# Side-chain edits in a minibinder for the Piwi-like protein 1 PAZ domain

This site on the PAZ domain of human Piwi-like protein 1 poses a mixed chemical problem. Aromatic side chains lie among lysines, exposed backbone groups and a loop rich in glycine and proline, so a partner has to cover nonpolar surface while accommodating the polar groups around it.

Target sequence: TVLDFMFNFYHQTEEHKFQEQVSKELIGLVVLTKYNNKTYRVDDIDWDQNPKSTFKKADGSEVSFLEYYRKQYNQEITDLKQPVLVSQPKRRRGPGGTLPGPAMLIPELCYLTG

Starting minibinder, 79 residues: GPAPYFFTVEEMEEYIRKYGDDALLDLLKRVVRGELTKRETRRLLDEYARRNDYDFNLVVHEFDMWAFFYREELEARRQ

Modelled complex:
């Protein structure tokens, strides 16, 4: 998985060096989602989010990536400290933004391609 | 990064009308109602993506999240 790939850099003792090395090696690569076999280019890594990060629903309750992937794709996420991968559209179209927006992906659920 | 999915059904519909089209909104409703197979849904999303020169895989990702939150909102209202 992409998560396994990231662990190859775990020998870094400083967190910012680990994050810098992983970003350098991973940004620009294409990943394959294991649950629906779609490819995405990694454009950024959100180190401030993890699988416990939540989306707020209209009623004020929250849904985590854990719950989303479990319910939507029947996938269990086990590493709760991994960051979120971001895949962005090439350009925005029109004022106020365009569809689609960026994809938010979980490294544990992705394979490297190539 | 963005946390895009805290819309009510009405807000989500308004967003899709503004930045998508009526065909995409109809597709979302039919999927949520269970009226389409996964294959039919993918075909229609591919047609939408090509019509607008959007990346198909990004369209799929966003559509799956919309469908999830639409279902969650409708389920909550049944309470």
């Amino acid at each position: 998985t992409v998560l396994d790939f990231m662990f190859n850099f775990y020998h870094q003792t400083e967190e910012h060096k680990f994050q810098e090395q992983v970003s350098k090696e991973l940004i620009g690569l294409v990943v394959l989602t294991k649950y629906n076999n779609k490819t995405y280019r990694v454009d950024d890594i959100d180190w401030d989010q993890n699988p416990k990060s939540t989306f707020k629903k209209a009623d004020g309750s929250e849904v985590s990536f854990l719950e989303y992937y479990r319910k939507q794709y029947n996938q269990e996420i086990t590493d709760l400290k991994q960051p979120v991968l971001v895949s962005q559209p090439k350009r925005r179209r029109g004022p106020g933004g365009t569809l689609p927006g960026p994809a938010m992906l979980i490294p544990e659920l992705c394979y490297l391609t190539g | 990064g963005p946390a895009p999915y805290f819309f009510t059904v009405e807000e989500m519909e308004e967003y899709i009308r503004k930045y998508g089209d009526d065909a995409l909104l109809d597709l979302l409703k039919r999927v949520v109602r269970g009226e389409l197979t996964k294959r039919e849904t993918r075909r229609l999303l591919d047609e939408y993506a090509r019509r607008n020169d959007y990346d198909f895989n990004l369209v799929v990702h966003e559509f799956d999240m919309w469908a999830f939150f639409y279902r969650e909102e409708l389920e909550a209202r049944r309470q």

All structures and binding effects described here come from prediction, not from laboratory measurement.

The binder lays its fourth helix across the site, from target Tyr40 to target Phe55 and Tyr68. Its N-terminal loop runs beside target Phe55 to Ala58.

## Round 1: T8Y

T8Y is predicted to weaken binding greatly and is dropped. Binder Thr8, in the N-terminal loop, rests against target Ala58, whereas tyrosine only grazes it. Binder Tyr5 and Phe7 find new contacts, but the backbone hydrogen bond from binder Phe6 to target Lys56 disappears. The ring probably cannot fit without rearranging the loop.

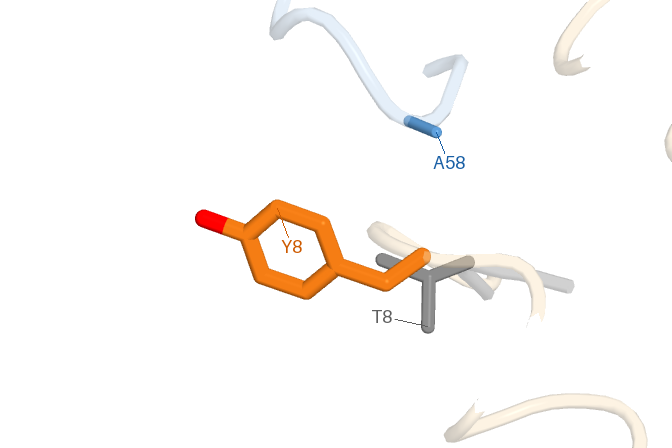
T8Y beside target Ala58, with the old side chain gray, the new one orange and target residues blue. Each close-up shows one of several predicted models, with close polar atoms joined by dashes; the description keeps to bonds found in a majority of the models.

## Round 2: D64Y

With D64Y, the modelled interface deteriorates sharply, so the starting design stays. Binder Asp64, in helix 4, lies against target Tyr73 and hydrogen-bonds to it. The variant cannot be placed reliably, leaving its contacts unknown. A short carboxylate is a good acceptor for a phenolic hydroxyl, and a bulky ring may be unable to reproduce that geometry.

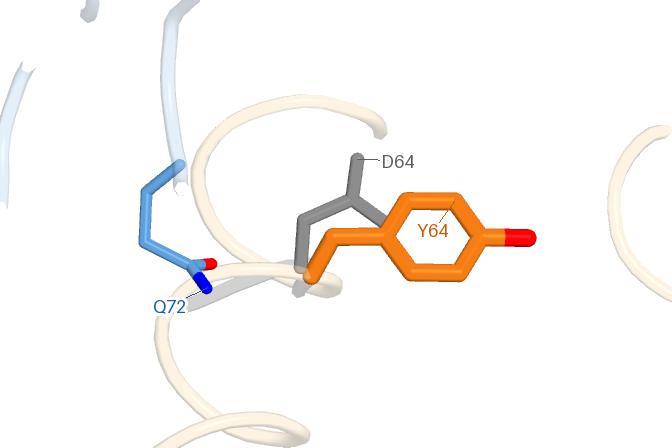
D64Y near target Gln72, with the old binder overlaid on the new pose.

## Round 3: A3H+F6Y

A3H+F6Y is expected to enhance affinity and gives the best design so far. In the N-terminal loop, binder Ala3 brushes target Thr54 and Phe55, while histidine finds no lasting partner. Binder Phe6 lies against target Lys56 and Lys57 and shares a backbone hydrogen bond with the former; tyrosine merely skims that stretch. These thinner contacts do not explain the gain, and neither edit can be credited alone.

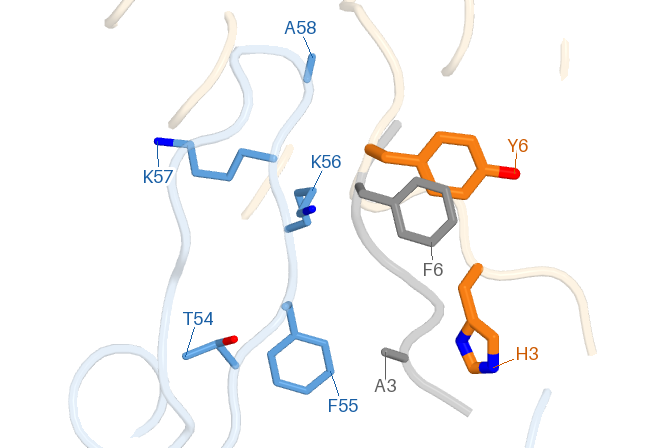
A3H and F6Y with target Thr54 through Ala58.

## Round 4: Y19L+H61M

Y19L+H61M is expected to reduce affinity substantially, and neither edit is kept. Binder position 19, in helix 1, trades target Gly97 for Thr98. In helix 4, methionine retains the contacts of binder His61 with target Tyr40 and Ala103 and reaches Leu105, but loses the hydrogen bond to the target Met104 backbone. The binder also shifts, its Tyr54 and Leu58 leaving target Pro100. Losing a polar anchor may matter, though the two edits cannot be separated.

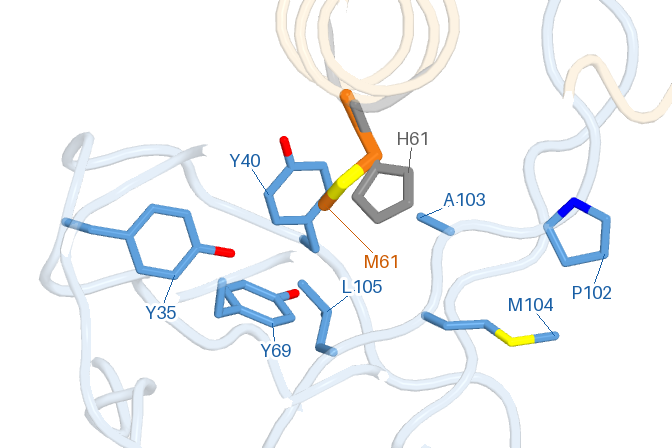
H61M among target residues including Tyr40, Ala103, Met104 and Leu105.

## Round 5: Y6G

The modelled interface improves with Y6G, which is carried forward alongside A3H. Where tyrosine makes only glancing contact, binder Gly6 restores the backbone hydrogen bond with target Lys56. Binder Glu73 also settles against target Ala58 and bonds to its backbone. Glycine's small size and conformational freedom plausibly let the two main chains approach comfortably.

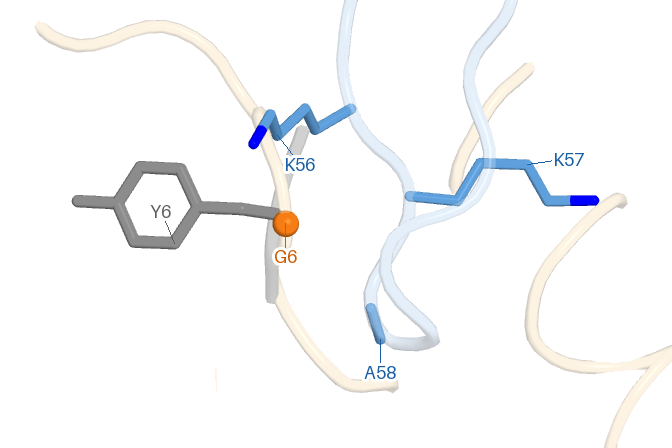
Y6G beside target Lys56, Lys57 and Ala58.

## Round 6: Y48F

Y48F leaves predicted binding about the same and is not adopted. Neither ring at this helix 3 position holds a steady contact with the target, so the hydroxyl appears dispensable.

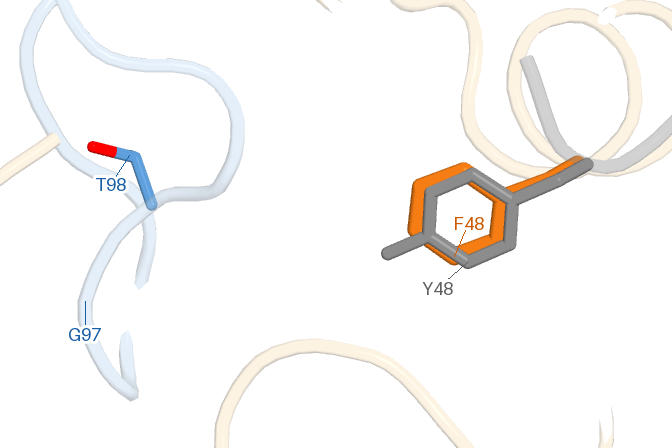
Y48F with target Gly97 and Thr98.

## Round 7: E62L

E62L is predicted to weaken binding severely and is discarded. Binder Glu62, in helix 4, lies against target Pro100 and hydrogen-bonds to the target Gly101 backbone. Leucine could offer nonpolar contact, but its side chain cannot accept a hydrogen bond. The variant has no dependable pose, so a lost tether to this target loop is only an inference.

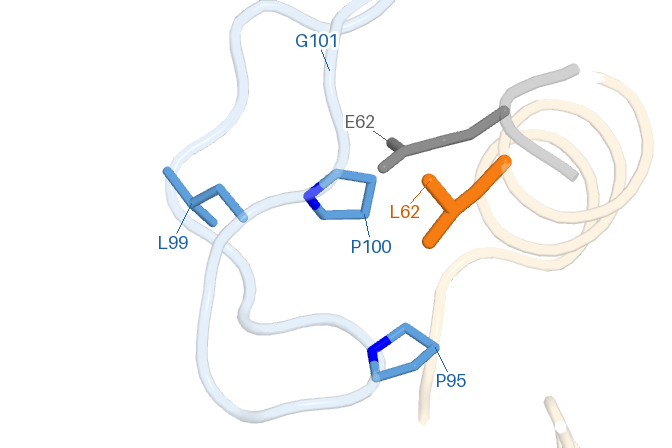
E62L near target Pro95, Leu99, Pro100 and Gly101.

## Round 8: G1L

Expected affinity hardly changes with G1L, and glycine stays. The binder's first residue lightly touches target Gly101 and Pro102, while leucine makes no persistent contact. A hydrophobic group on a presumably mobile terminus seems to have little to hold on to.

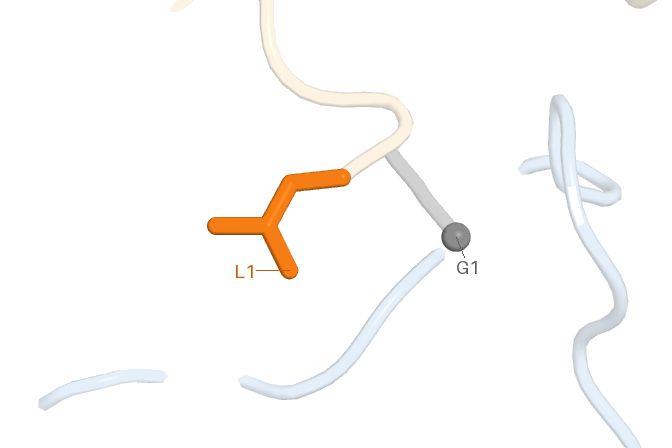
G1L with the old binder overlaid on the new pose and no target residue close enough to draw.

## Round 9: Y5V+Y19H

Y5V+Y19H has no clear effect on predicted binding, and the pair is set aside. Binder Tyr5 rests on target Phe55, whereas the smaller valine only brushes target Lys56. Binder His19 turns a marginal contact with target Gly97 into a hydrogen bond to its backbone. Lost aromatic packing and a new polar contact may offset each other, or both may matter little.

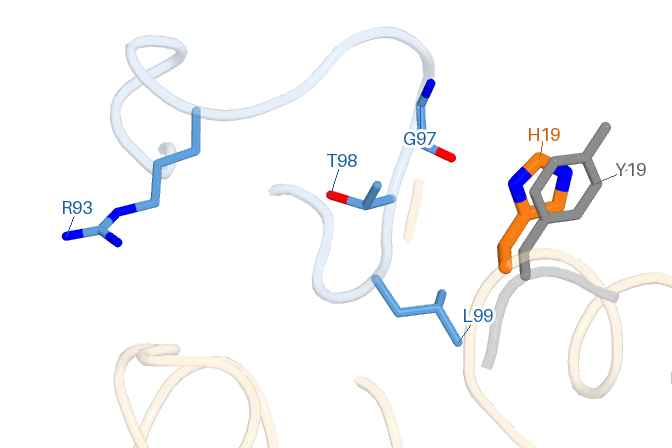
Y19H near target Arg93, Gly97, Thr98 and Leu99.

## Round 10: H61Q

With H61Q, the modelled interface is about as good as before, so histidine remains. Glutamine still sits against target Tyr40 and Ala103, and exchanges the bond to the target Met104 backbone for hydrogen bonds to target Tyr35, Tyr40 and Tyr69. The position seems to accept different side chains that both pack and hydrogen-bond. That fits the methionine result, although a second edit clouds that comparison.

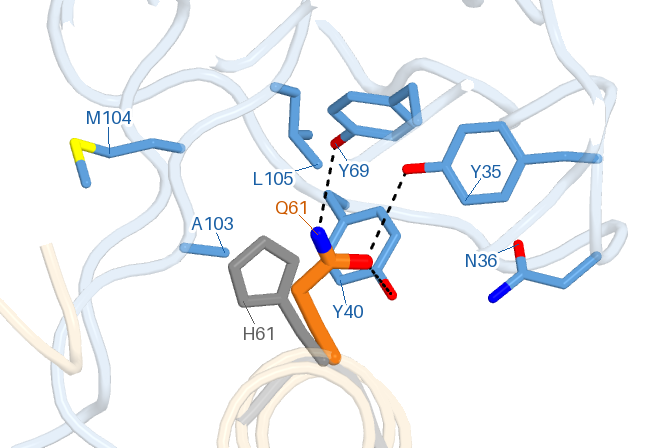
H61Q among target residues including Tyr35, Tyr40, Tyr69, Ala103 and Met104.

## Round 11: P2G+R42E

P2G+R42E is expected to leave affinity essentially unchanged and is not retained. Binder Pro2 has no stable partner, and glycine just reaches target Pro102. In helix 3, binder Arg42 puts a positive charge near target Lys38, and glutamate converts that into a salt bridge. The favorable pairing may be offset by the glycine edit, or by binder Phe68 and Phe69 losing contact with target Gln72 and Val63, respectively.

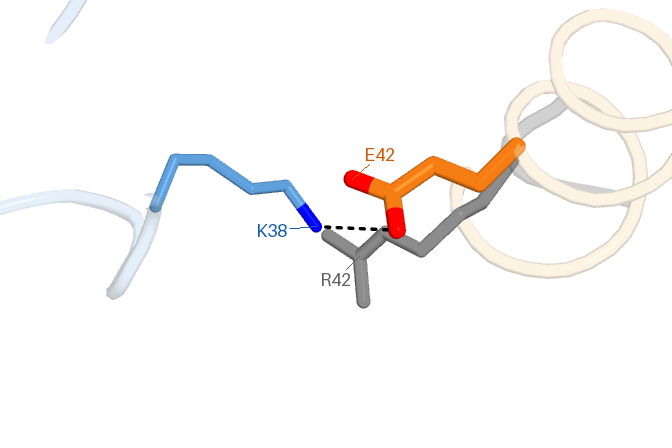
R42E beside target Lys38.

## Round 12: E47R

Predicted binding holds level with E47R, and glutamate stays. Neither side chain at this helix 3 position engages the target consistently, which probably explains why even a charge reversal makes so little difference.

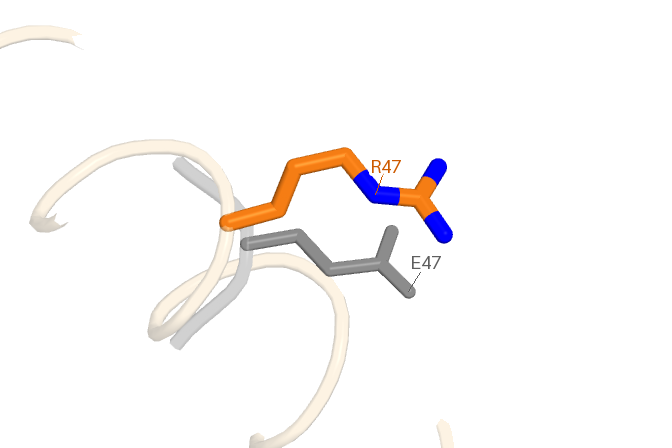
E47R, with no target residue near enough to draw.

## Round 13: G6W

G6W is expected to reduce affinity, so glycine is kept. Tryptophan lies against target Lys56 and Lys57 but gives up the backbone hydrogen bond of binder Gly6 to target Lys56. Glycine thus outperforms both tyrosine and tryptophan, perhaps through an easier main-chain fit. The bond cannot be the whole explanation, since the round 3 design loses it and still comes out ahead.

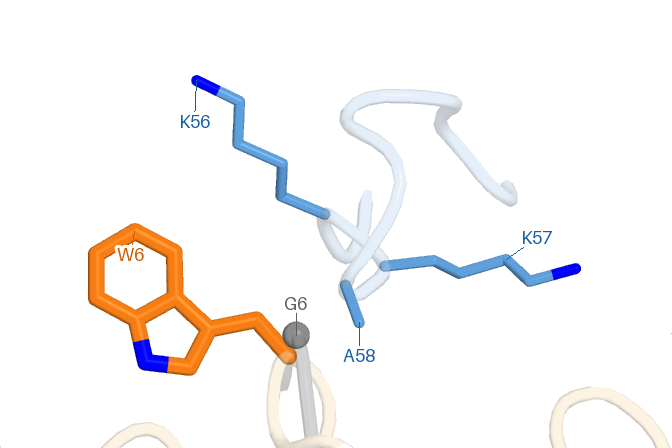
G6W beside target Lys56, Lys57 and Ala58.

## Round 14: N57Y

The modelled interface deteriorates with N57Y, and the edit is dropped. Binder Asn57, early in helix 4, nestles against target Lys38 and Tyr40 and hydrogen-bonds to both the backbone and side chain of target Thr39. Tyrosine touches all of these and keeps the bond from its own backbone to target Tyr40, but the bonds to Thr39 vanish. The compact amide apparently matches this strand in a way that extra surface cannot replace.

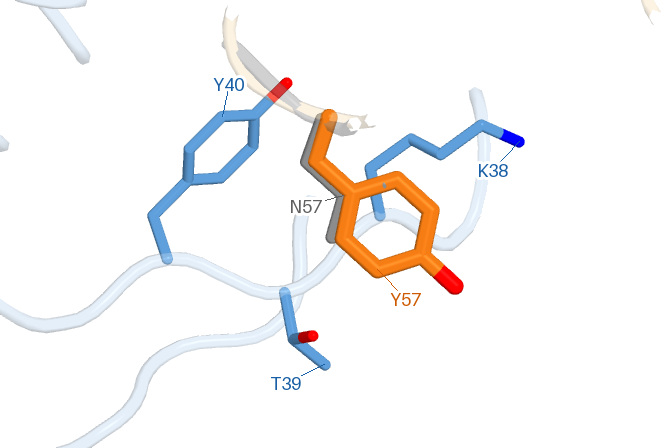
N57Y with target Lys38, Thr39 and Tyr40.

## Round 15: Y54S

Y54S makes little difference to expected affinity and is not taken up. Binder Tyr54, in the loop before helix 4, covers target Leu99 and Pro100 and bonds to the Leu99 backbone; serine scarcely reaches either. New hydrogen bonds from binder Tyr15 to target Thr98 and from the binder Asp53 backbone to target Arg92 may compensate.

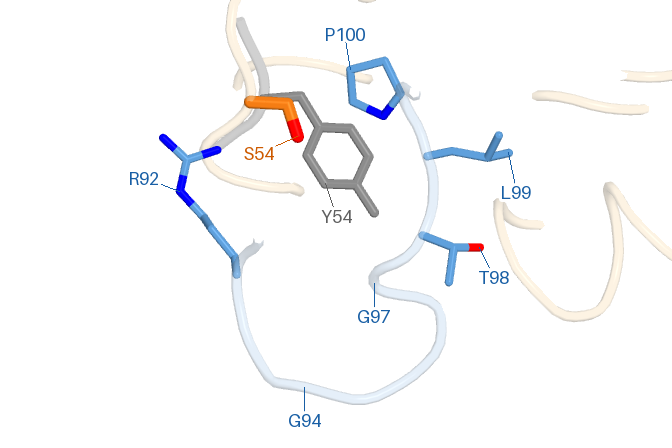
Y54S near target residues including Arg92, Leu99 and Pro100.

## Round 16: R42D

R42D is predicted to strengthen binding slightly and is kept. Aspartate forms a salt bridge with target Lys38, where binder Arg42 presents a like charge. Replacing repulsion with attraction is the likely benefit. Glutamate makes the same bridge without a net gain when paired with P2G, so the effect appears modest and may depend on side-chain length or context.

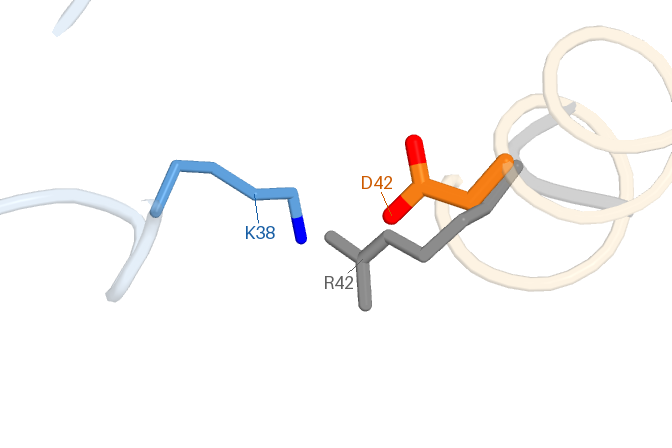
R42D beside target Lys38.

## The resulting design: A3H+F6G+R42D

The best design overall: GPHPYGFTVEEMEEYIRKYGDDALLDLLKRVVRGELTKRETDRLLDEYARRNDYDFNLVVHEFDMWAFFYREELEARRQ

It is predicted to bind far more strongly than the starting design, and its interface is modelled with confidence.

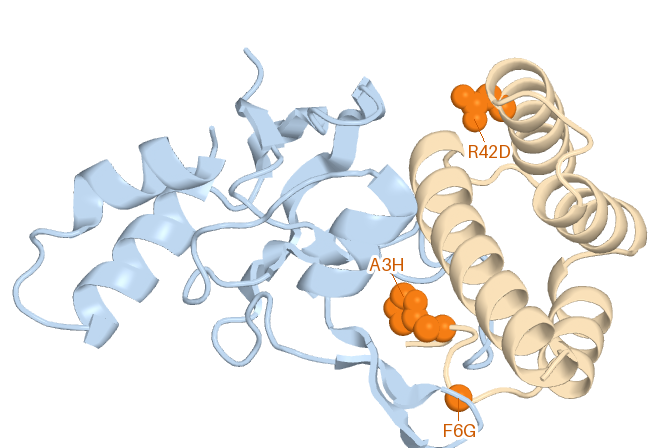
The whole final complex, with the target pale blue, the binder pale orange and side chains that differ from the start as orange spheres.

## What this target wants from a binder

The predictions favor well-placed polar side chains along binder helix 4: a small amide at 57 for target Thr39, a carboxylate at 62 for the target Gly101 backbone, and aspartate at 64 for target Tyr73. Histidine or glutamine serves at 61, against target Tyr40. Binder Leu58, Met65, Phe68 and Phe69 supply the surrounding nonpolar packing, though no edit tests them.

Outside that helix, the models prefer glycine at binder position 6, threonine over tyrosine at 8 and, mildly, aspartate at 42 opposite target Lys38. Binder His3 is retained without evidence of a benefit of its own, and the edits tried at 1, 47, 48 and 54 are roughly neutral. The predictions argue against bulky rings at binder positions 6 and 8, and against trading the hydrogen-bonding side chains of helix 4 for aromatic or purely hydrophobic ones.